Interviewer: What is the target?

Designer: An OTU domain-containing protein from Macrosiphini, a group of aphids. The sequence may cover just one domain.

Interviewer: The target reads: MPKKSKPLTTPKKLIDVLGDGNCWYRCISLWINGSEEHHELVRLKLYQFFMTDNRVRAYVGDIDSYLDINPLNVIGTWATDVEIFATALMLNTNIYIYSDYHKSWQLFGKNGNYKDGVRVNENCLYMCHINRNHYSVVADVNDK

The starting binder, a nanobody, reads: EVQLVESGGGLVQAGGSLRLSCVASGITISKHLMAWYRQPPGNERDWVATILRSATLYADSVKGRFTVSRDNAKNTLYLQMNSLEPEDTATYYCWDNYKRIWGQGTLVTVSS

Backbone model:
């Protein structure tokens, strides 16, 4: 029988962060620093990466116009898929996000690739997107 | 009207200290990415320091000597400059990165 990649199942255990406009950065800080307290530095570093990385520029196009609408350089601005894309590139890691709206995992790949549906369980960052407006860290998934 | 106004520049001997202030009016800067730049005579503006709430970054040439801070109640950004060197001579500018607004600058002259 051919072996299949095992998909990630639904989230079982979440580690919540403060539910404000900084929650994406709080989740990343929790993953990389062990605490959500460094989320301001995460945002600042992402902004620097955003403004200097050619792949982000190619993805976004007119960065100034994007920032007029989605000012990453202002505390409290919600992350969009663009910031998630840039985060995966900046950290050089795959990021998996479970959407409780779509009931599925999304991959933001370390090489700028994106995939919906089937997931490979590996050492990378796992988040849950709740109510289309909040992120939490996924610490465990259900058995099936 | 929206403006940033720097103050606190002046003439100081090498090894001395100055504290620059940048007072914002017409906007609230507490959540904005803010920065200090400096322009030495006859040169381009150089980045000095950046602050986003409590997160800070510094140019290598000023690390350990300069400290950026803010007082949100006064809507004011500060640059504490210690152990000043003649190479620090420049006009210092406050920059609101979100609004893309410069202050008018304050001149710092460091003499030997």
């Amino acid at each position: 029988m051919p072996k299949k990649s095992k998909p990630l199942t639904t989230p079982k255990k979440l580690i919540d962060v403060l539910g404000d406009g900084n929650c994406w950065y709080r989740c990343i800080s929790l993953w990389i620093n062990g605490s959500e307290e460094h989320h301001e530095l995460v945002r600042l570093k992402l902004y620097q990466f955003f403004m200097t990385d050619n792949r982000v520029r190619a993805y976004v196009g007119d960065i100034d116009s994007y920032l007029d609408i989605n000012p990453l350089n202002v505390i409290g601005t919600w992350a969009t898929d663009v910031e998630i894309f840039a985060t995966a590139l900046m950290l050089n890691t795959n990021i998996y996000i479970y959407s409780d709206y779509h009931k599925s995992w999304q991959l933001f790949g370390k090489n700028g690739n994106y995939k919906d549906g089937v997931r490979v369980n590996e050492n990378c960052l796992y988040m849950c997107h709740i109510n289309r407006n909040h992120y939490s860290v996924v610490a465990d998934v259900n058995d099936k | 009207e929206v403006q940033l106004v720097e103050s606190g520049g002046g003439l100081v001997q090498a090894g001395g200290s100055l504290r620059l202030s940048c007072v914002a009016s017409g906007i609230t800067i507490s959540k904005h990415l803010m920065a200090w730049y400096r322009q030495p005579p006859g040169n381009e503006r150089d980045w000095v320091a950046t602050i986003l709430r409590s997160a800070t970054l510094y140019a290598d040439s000023v690390k350990g000597r300069f400290t950026v801070s803010r007082d949100n109640a006064k809507n004011t950004l500060y640059l504490q400059m210690n152990s000043l060197e003649p190479e620090d001579t420049a006009t210092y500018y406050c920059w609101d990165n979100y609004k893309r607004i410069w202050g008018q600058g304050t001149l710092v002259t460091v003499s030997s």

Where is the site?

Designer: It spans the target's helical stretch from Glu40 to Gln48, another from Asp64 to Asp68, and a loop from Pro71 to Ile75. Numbering is sequential along each chain, not an antibody scheme. The structures and every effect on binding are predictions, plausible perhaps, but never measured. Each trial edits the binder and is compared with the incumbent, the best design so far.

Interviewer: What do R53Y and R100Q do in the first trial?

Designer: The calculation strongly disfavors them. Arg53 in CDR2 forms a salt bridge with target Glu40 and rests on Ile75, while Arg100 in CDR3 pairs with target Asp64 and Asp68. Both replacements are neutral, and the variant has no reliable pose. Lost charge pairing may be responsible, but neither edit can be blamed individually.

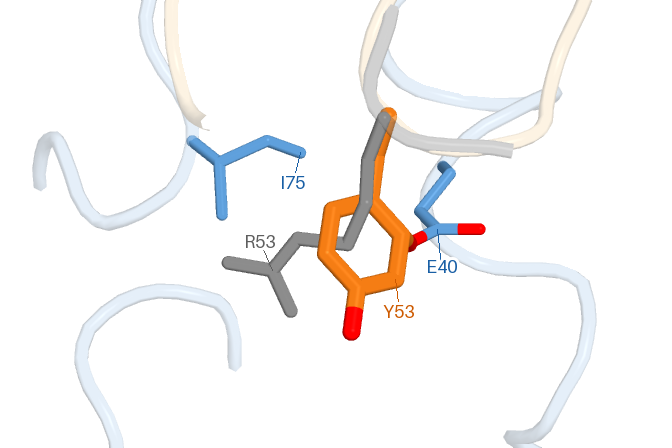
R53Y beside Glu40 and Ile75, with the old side chain gray, the new one orange and target residues blue. Throughout, dashed lines are the polar contacts of just the one model drawn; the text counts only contacts that most of the models share.

Interviewer: What about L33S with T56I?

Designer: That pair is heavily disfavored. Leu33 in CDR1 lies against target Leu44, Tyr47 and Asn73, with a backbone hydrogen bond to Asn73, whereas Thr56 in CDR2 only grazes Leu44. Small, polar serine would offer that greasy patch little, though the variant's placement is too uncertain to tell.

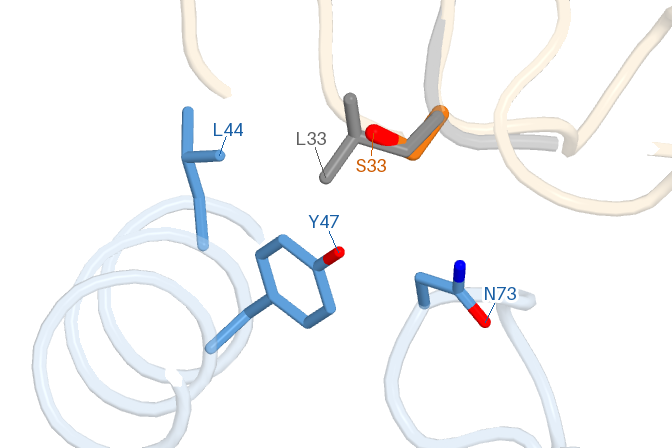
L33S laid onto the earlier pose, with target Leu44, Tyr47 and Asn73.

Interviewer: And S54I with Y98W?

Designer: Also disfavored by a wide margin, with no dependable pose. Ser54 in CDR2 hydrogen-bonds to target Glu40 through both side chain and backbone, and isoleucine has no hydroxyl to offer. Tyr98 in CDR3 covers target Pro71 and Val74, where tryptophan would need more room.

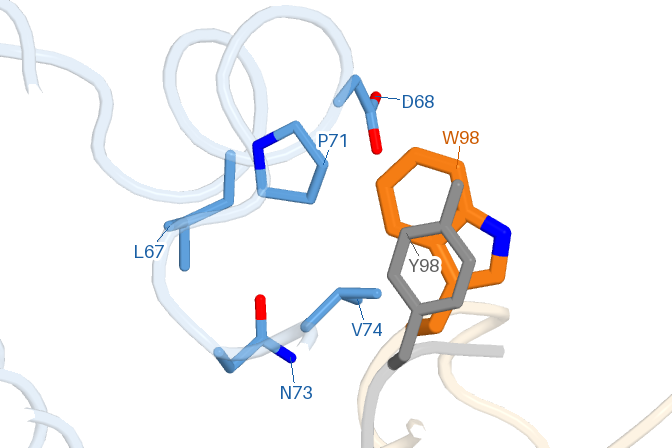
Y98W near target Pro71, Asn73 and Val74.

Interviewer: How do H32K and R53K fare?

Designer: The calculation comes down hard against them. His32 in CDR1 leans on target Val74, a nonpolar partner for a charged lysine. Lys53 retains the charge that pairs with target Glu40, yet no convincing complex emerges, so keeping that charge is not enough here.

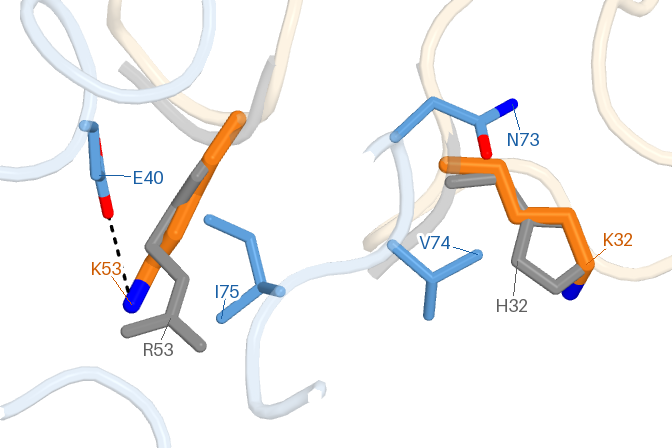
R53K and H32K with target Glu40, Val74 and Ile75.

Interviewer: Next come A55P and Y98F.

Designer: They are sharply disfavored, and the binder's position becomes uncertain. Ala55 in CDR2 nestles against target Glu40, Leu41 and Leu44. Proline restricts the backbone and might distort that turn. Phe98 keeps the ring that covers target Pro71 and Val74 and looks milder, but it isn't tested alone.

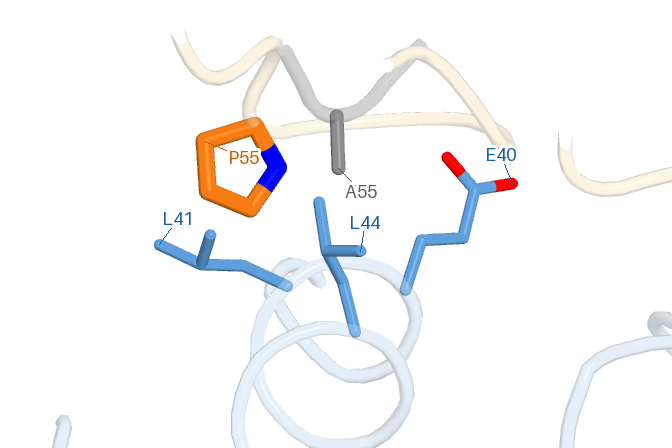
A55P laid onto the earlier pose, with target Glu40, Leu41 and Leu44.

Interviewer: What happens with S54N and N97I?

Designer: The calculation greatly disfavors this variant and cannot place it reliably. Asn97 in CDR3 hydrogen-bonds to target Tyr47 and, through its backbone, to Asn73. Isoleucine cannot make a side-chain hydrogen bond, and Asn54 may not meet target Glu40 as the shorter serine does.

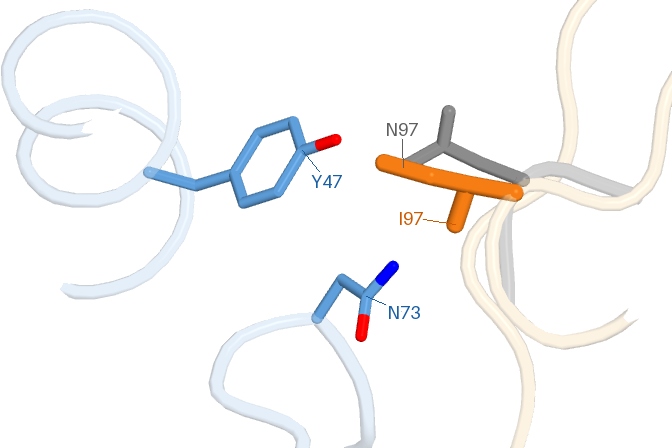
N97I laid onto the earlier pose, with target Tyr47 and Asn73.

Interviewer: And L52M with S54R?

Designer: Strongly disfavored, so the starting design remains the incumbent. Leu52 in CDR2 sits among target Arg43, Leu44 and Ile75, and methionine trades its branched shape for a flexible chain. Arg54 could in principle pair with target Glu40, but no trustworthy pose shows it doing so.

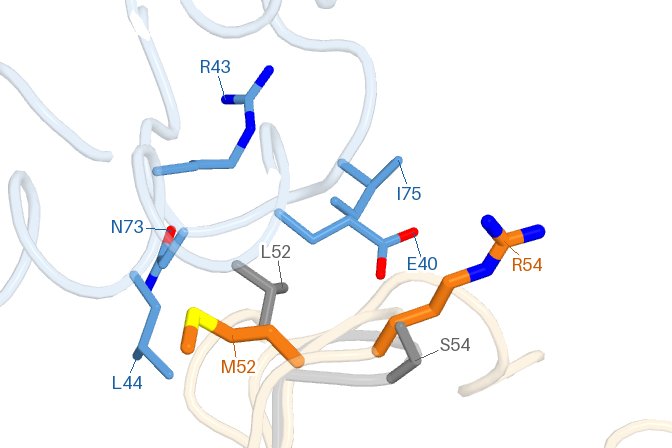
L52M and S54R laid onto the earlier pose, with target Glu40, Arg43, Leu44 and Ile75.

Interviewer: What comes of H32F and N97R?

Designer: The calculation favors them, and both enter the incumbent. Arg97 gives up asparagine's hydrogen bonds but reaches target Asp64 for a salt bridge, lying along Tyr47, Leu67 and Asn73. Phe32 loses histidine's contact with Val74 and finds no steady partner.

Elsewhere, binder Trp47, Thr50 and Leu57 gain contact with target Gln48, Leu44 and Lys45 respectively, while binder Lys31 lets go of Ile75 and Leu33 of Leu44. The salt bridge may help, but much changes with it.

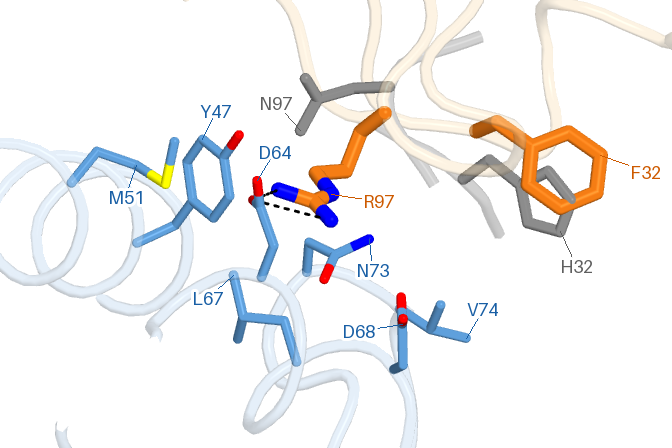
N97R and H32F with target Tyr47, Asp64, Leu67, Asn73 and Val74.

Interviewer: What about L57D and R97S?

Designer: This trial is disfavored. Leu57 in CDR2 covers target Leu44, Lys45 and Gln48, and aspartate exchanges that packing for a salt bridge with Lys45. Ser97 drops the bridge to target Asp64 but hydrogen-bonds to Asn73. Binder Trp47 and Ala55 also lose contacts on the helix, so uncovering it may cost more than the new bonds return.

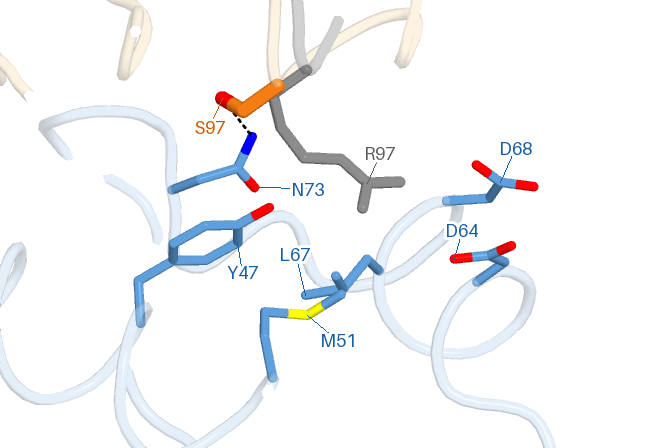
R97S with target Tyr47, Asp64, Leu67 and Asn73.

Interviewer: And R97S paired with R53G?

Designer: That combination is favored and becomes the incumbent. Gly53 surrenders the salt bridge to target Glu40 and hardly reaches it or Ile75. Ser97 again trades the Asp64 bridge for side-chain and backbone hydrogen bonds to Asn73. Binder Lys31 regains its backbone bond with Ile75, Phe32 meets Val74, and Leu33 returns to Leu44.

Close seating against the target loop may matter more than either bridge. Since R97S appears in both trials, L57D looks the likelier liability in the previous one.

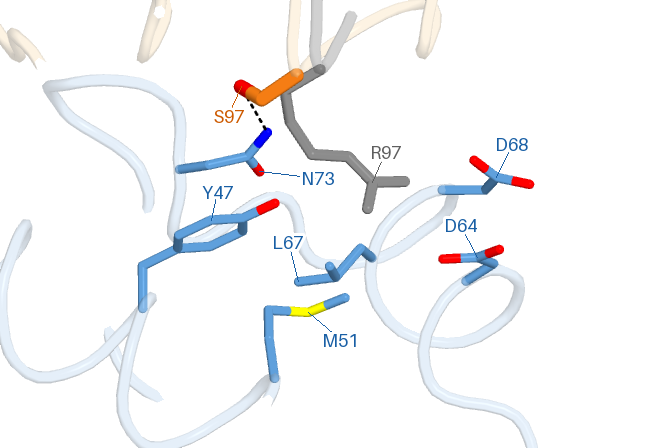
R97S with target Tyr47, Asp64 and Asn73.

Interviewer: How do L33F and A55N turn out?

Designer: They are heavily disfavored by the calculation, which finds no credible pose. Phe33 puts a rigid ring where leucine meets target Leu44 and Tyr47. Asn55 puts a larger, polar group where alanine fits against target Glu40 and Leu41. Crowding at 55 is possible but unconfirmed.

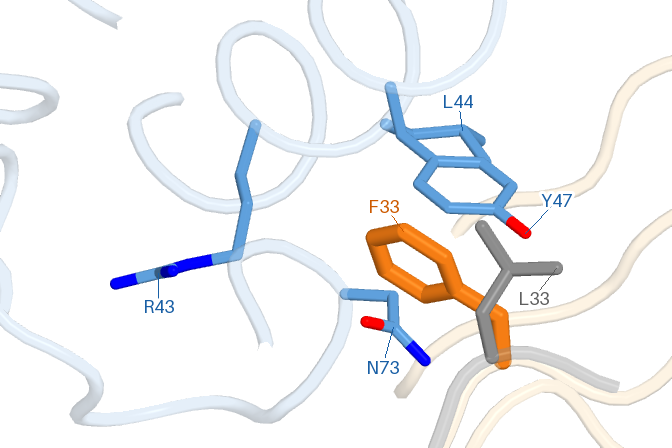
L33F with target Leu44, Tyr47 and Asn73.

Interviewer: What do S54T and L57F bring?

Designer: A strongly disfavored result. Thr54 preserves serine's hydrogen bonds to target Glu40. Phe57 still covers target Leu44 and Lys45, losing only the contact leucine has with Leu41 in this incumbent. Such a small change in contacts doesn't explain so large a drop.

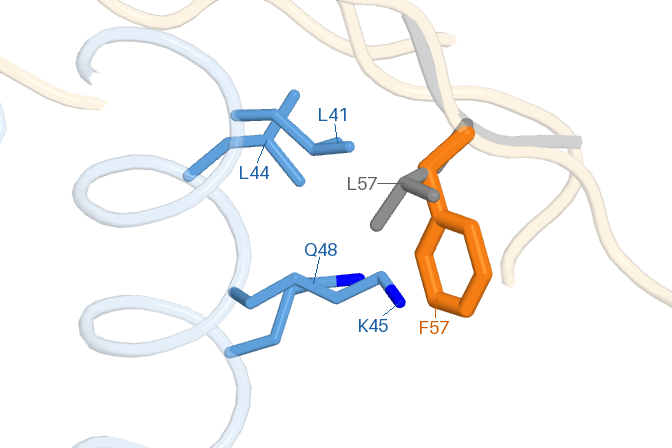
L57F with target Leu41, Leu44, Lys45 and Gln48.

Interviewer: And L52F with S54K?

Designer: The calculation disfavors them. Phe52 keeps leucine's partners, target Arg43, Leu44 and Ile75, and adds Asn73 and Val74. Lys54 retains the backbone bond to target Glu40 but loses the hydroxyl's bond and forms no salt bridge. That loss may outweigh the broader packing, or the ring may fit less well.

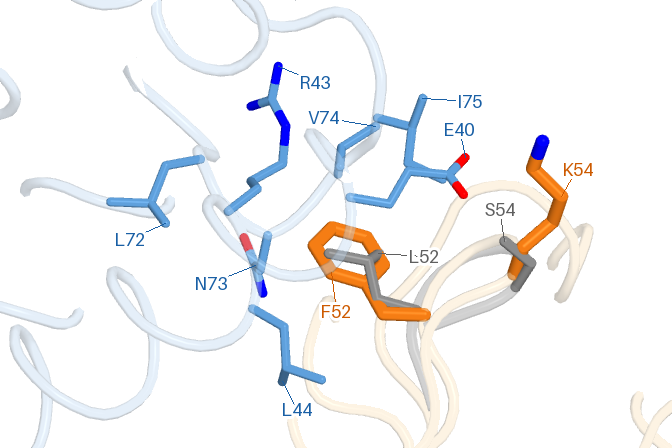
L52F and S54K with target Glu40, Arg43, Leu44, Asn73, Val74 and Ile75.

Interviewer: Next are L33Q and Y98I.

Designer: Those are disfavored by a large margin. Gln33 still touches target Leu44 and Tyr47, but a side-chain hydrogen bond to Asn73 replaces the backbone-to-backbone one. Binder Ser97 loses its backbone bond to Asn73 too, while Ile98 touches Val74 as tyrosine does. Disturbed backbone pairing with the loop is a plausible cause.

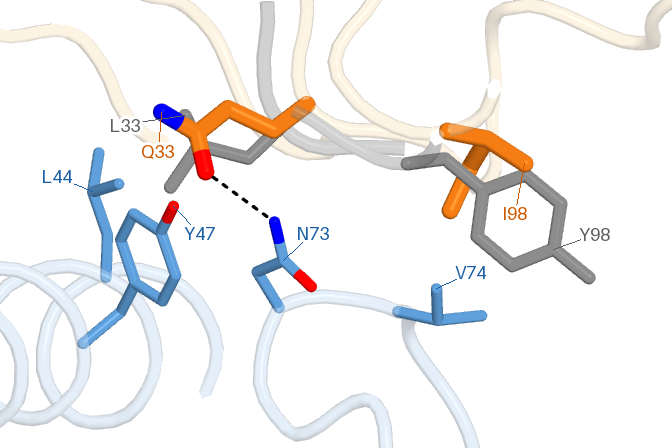
L33Q and Y98I with target Leu44, Tyr47, Asn73 and Val74.

Interviewer: What about F32N and L33V?

Designer: The calculation favors the pair, making it the incumbent. Asn32 merely brushes the target loop, where phenylalanine rests on Val74. Val33 keeps Leu44, Tyr47 and the backbone bond to Asn73, and now lies against Asn73 too. Binder Lys31 gains packing on Ile75, while Leu57 leaves Leu41. Valine suits an extended backbone and may seat CDR1 more snugly, though the credit belongs to the pair.

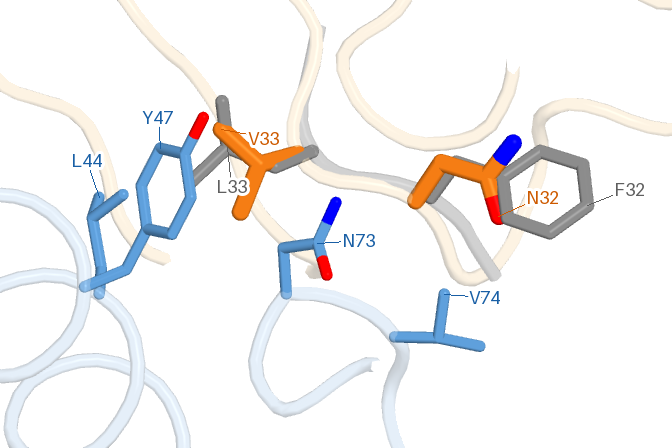
L33V and F32N with target Leu44, Tyr47, Asn73 and Val74.

Interviewer: And L52Q with G53M?

Designer: Strongly disfavored. Gln52 keeps target Arg43 and Ile75 and gains a hydrogen bond to Asn73's backbone, but loses Leu44. Met53 fills the space by target Glu40 and Ile75 that glycine leaves open. These additions apparently cannot offset losing leucine's hydrophobic contact, glycine's flexibility, or both.

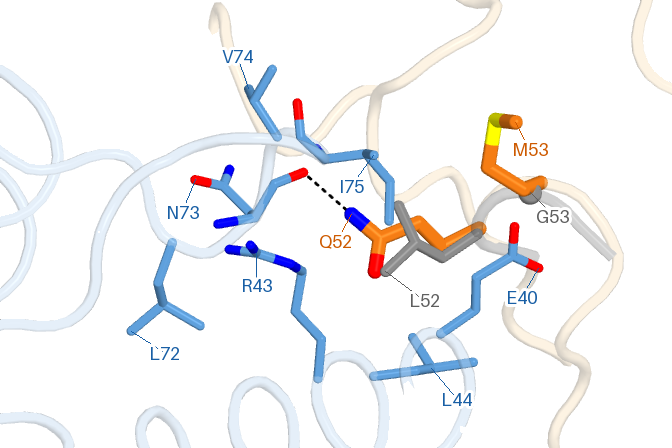
L52Q and G53M with target Glu40, Arg43, Leu44, Asn73 and Ile75.

Interviewer: How do V33Y and Y98A compare?

Designer: The calculation is about indifferent, so the incumbent stays. Tyr33 keeps all of valine's contacts and reaches target Gln48 with a hydrogen bond. Ala98 gives up tyrosine's cover over target Pro71 and Val74. A gain and a loss may cancel. Evidently position 33 can hold a ring, so bulk alone is a poor explanation for the trial with L33F.

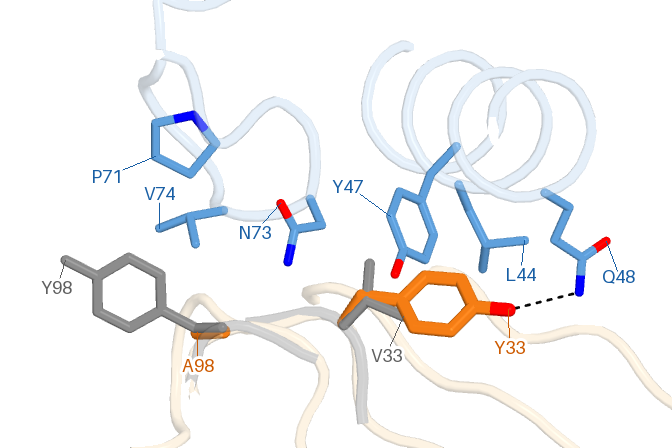
V33Y and Y98A with target Leu44, Tyr47, Gln48, Pro71, Asn73 and Val74.

Interviewer: Which design is best overall?

Designer: The one carrying H32N, L33V, R53G and N97S. The calculation strongly favors it over the start and is confident of its interface. It reads: EVQLVESGGGLVQAGGSLRLSCVASGITISKNVMAWYRQPPGNERDWVATILGSATLYADSVKGRFTVSRDNAKNTLYLQMNSLEPEDTATYYCWDSYKRIWGQGTLVTVSS

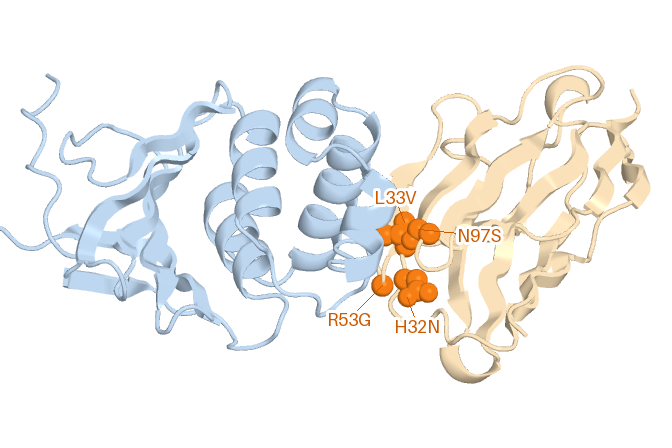
The final complex, with the target pale blue, the binder pale orange and side chains that differ from the start as orange spheres.

Interviewer: What does this target want from a binder?

Designer: The predictions favor backbone pairing with its loop, from binder Lys31 to Ile75 and from Val33 to Asn73, with small, polar Ser97 also bonding to Asn73. They favor hydrophobic cover on target Leu44 and its neighbors from Val33, Leu52 and Leu57, helped by Thr50. Target Glu40 is served by Ser54's hydroxyl and compact Ala55. At the edge, Tyr98 covers Pro71 and Val74, and Arg100 pairs with Asp64 and Asp68. Positions 32 and 53 need little contact.

The predictions lean against polar replacements at 52 or 57, larger residues at 54 or 55, and anything that breaks the backbone bonds to Asn73. An extra salt bridge or wider contact is not automatically favored. Because the edits all come in pairs, these preferences for single positions remain inferences.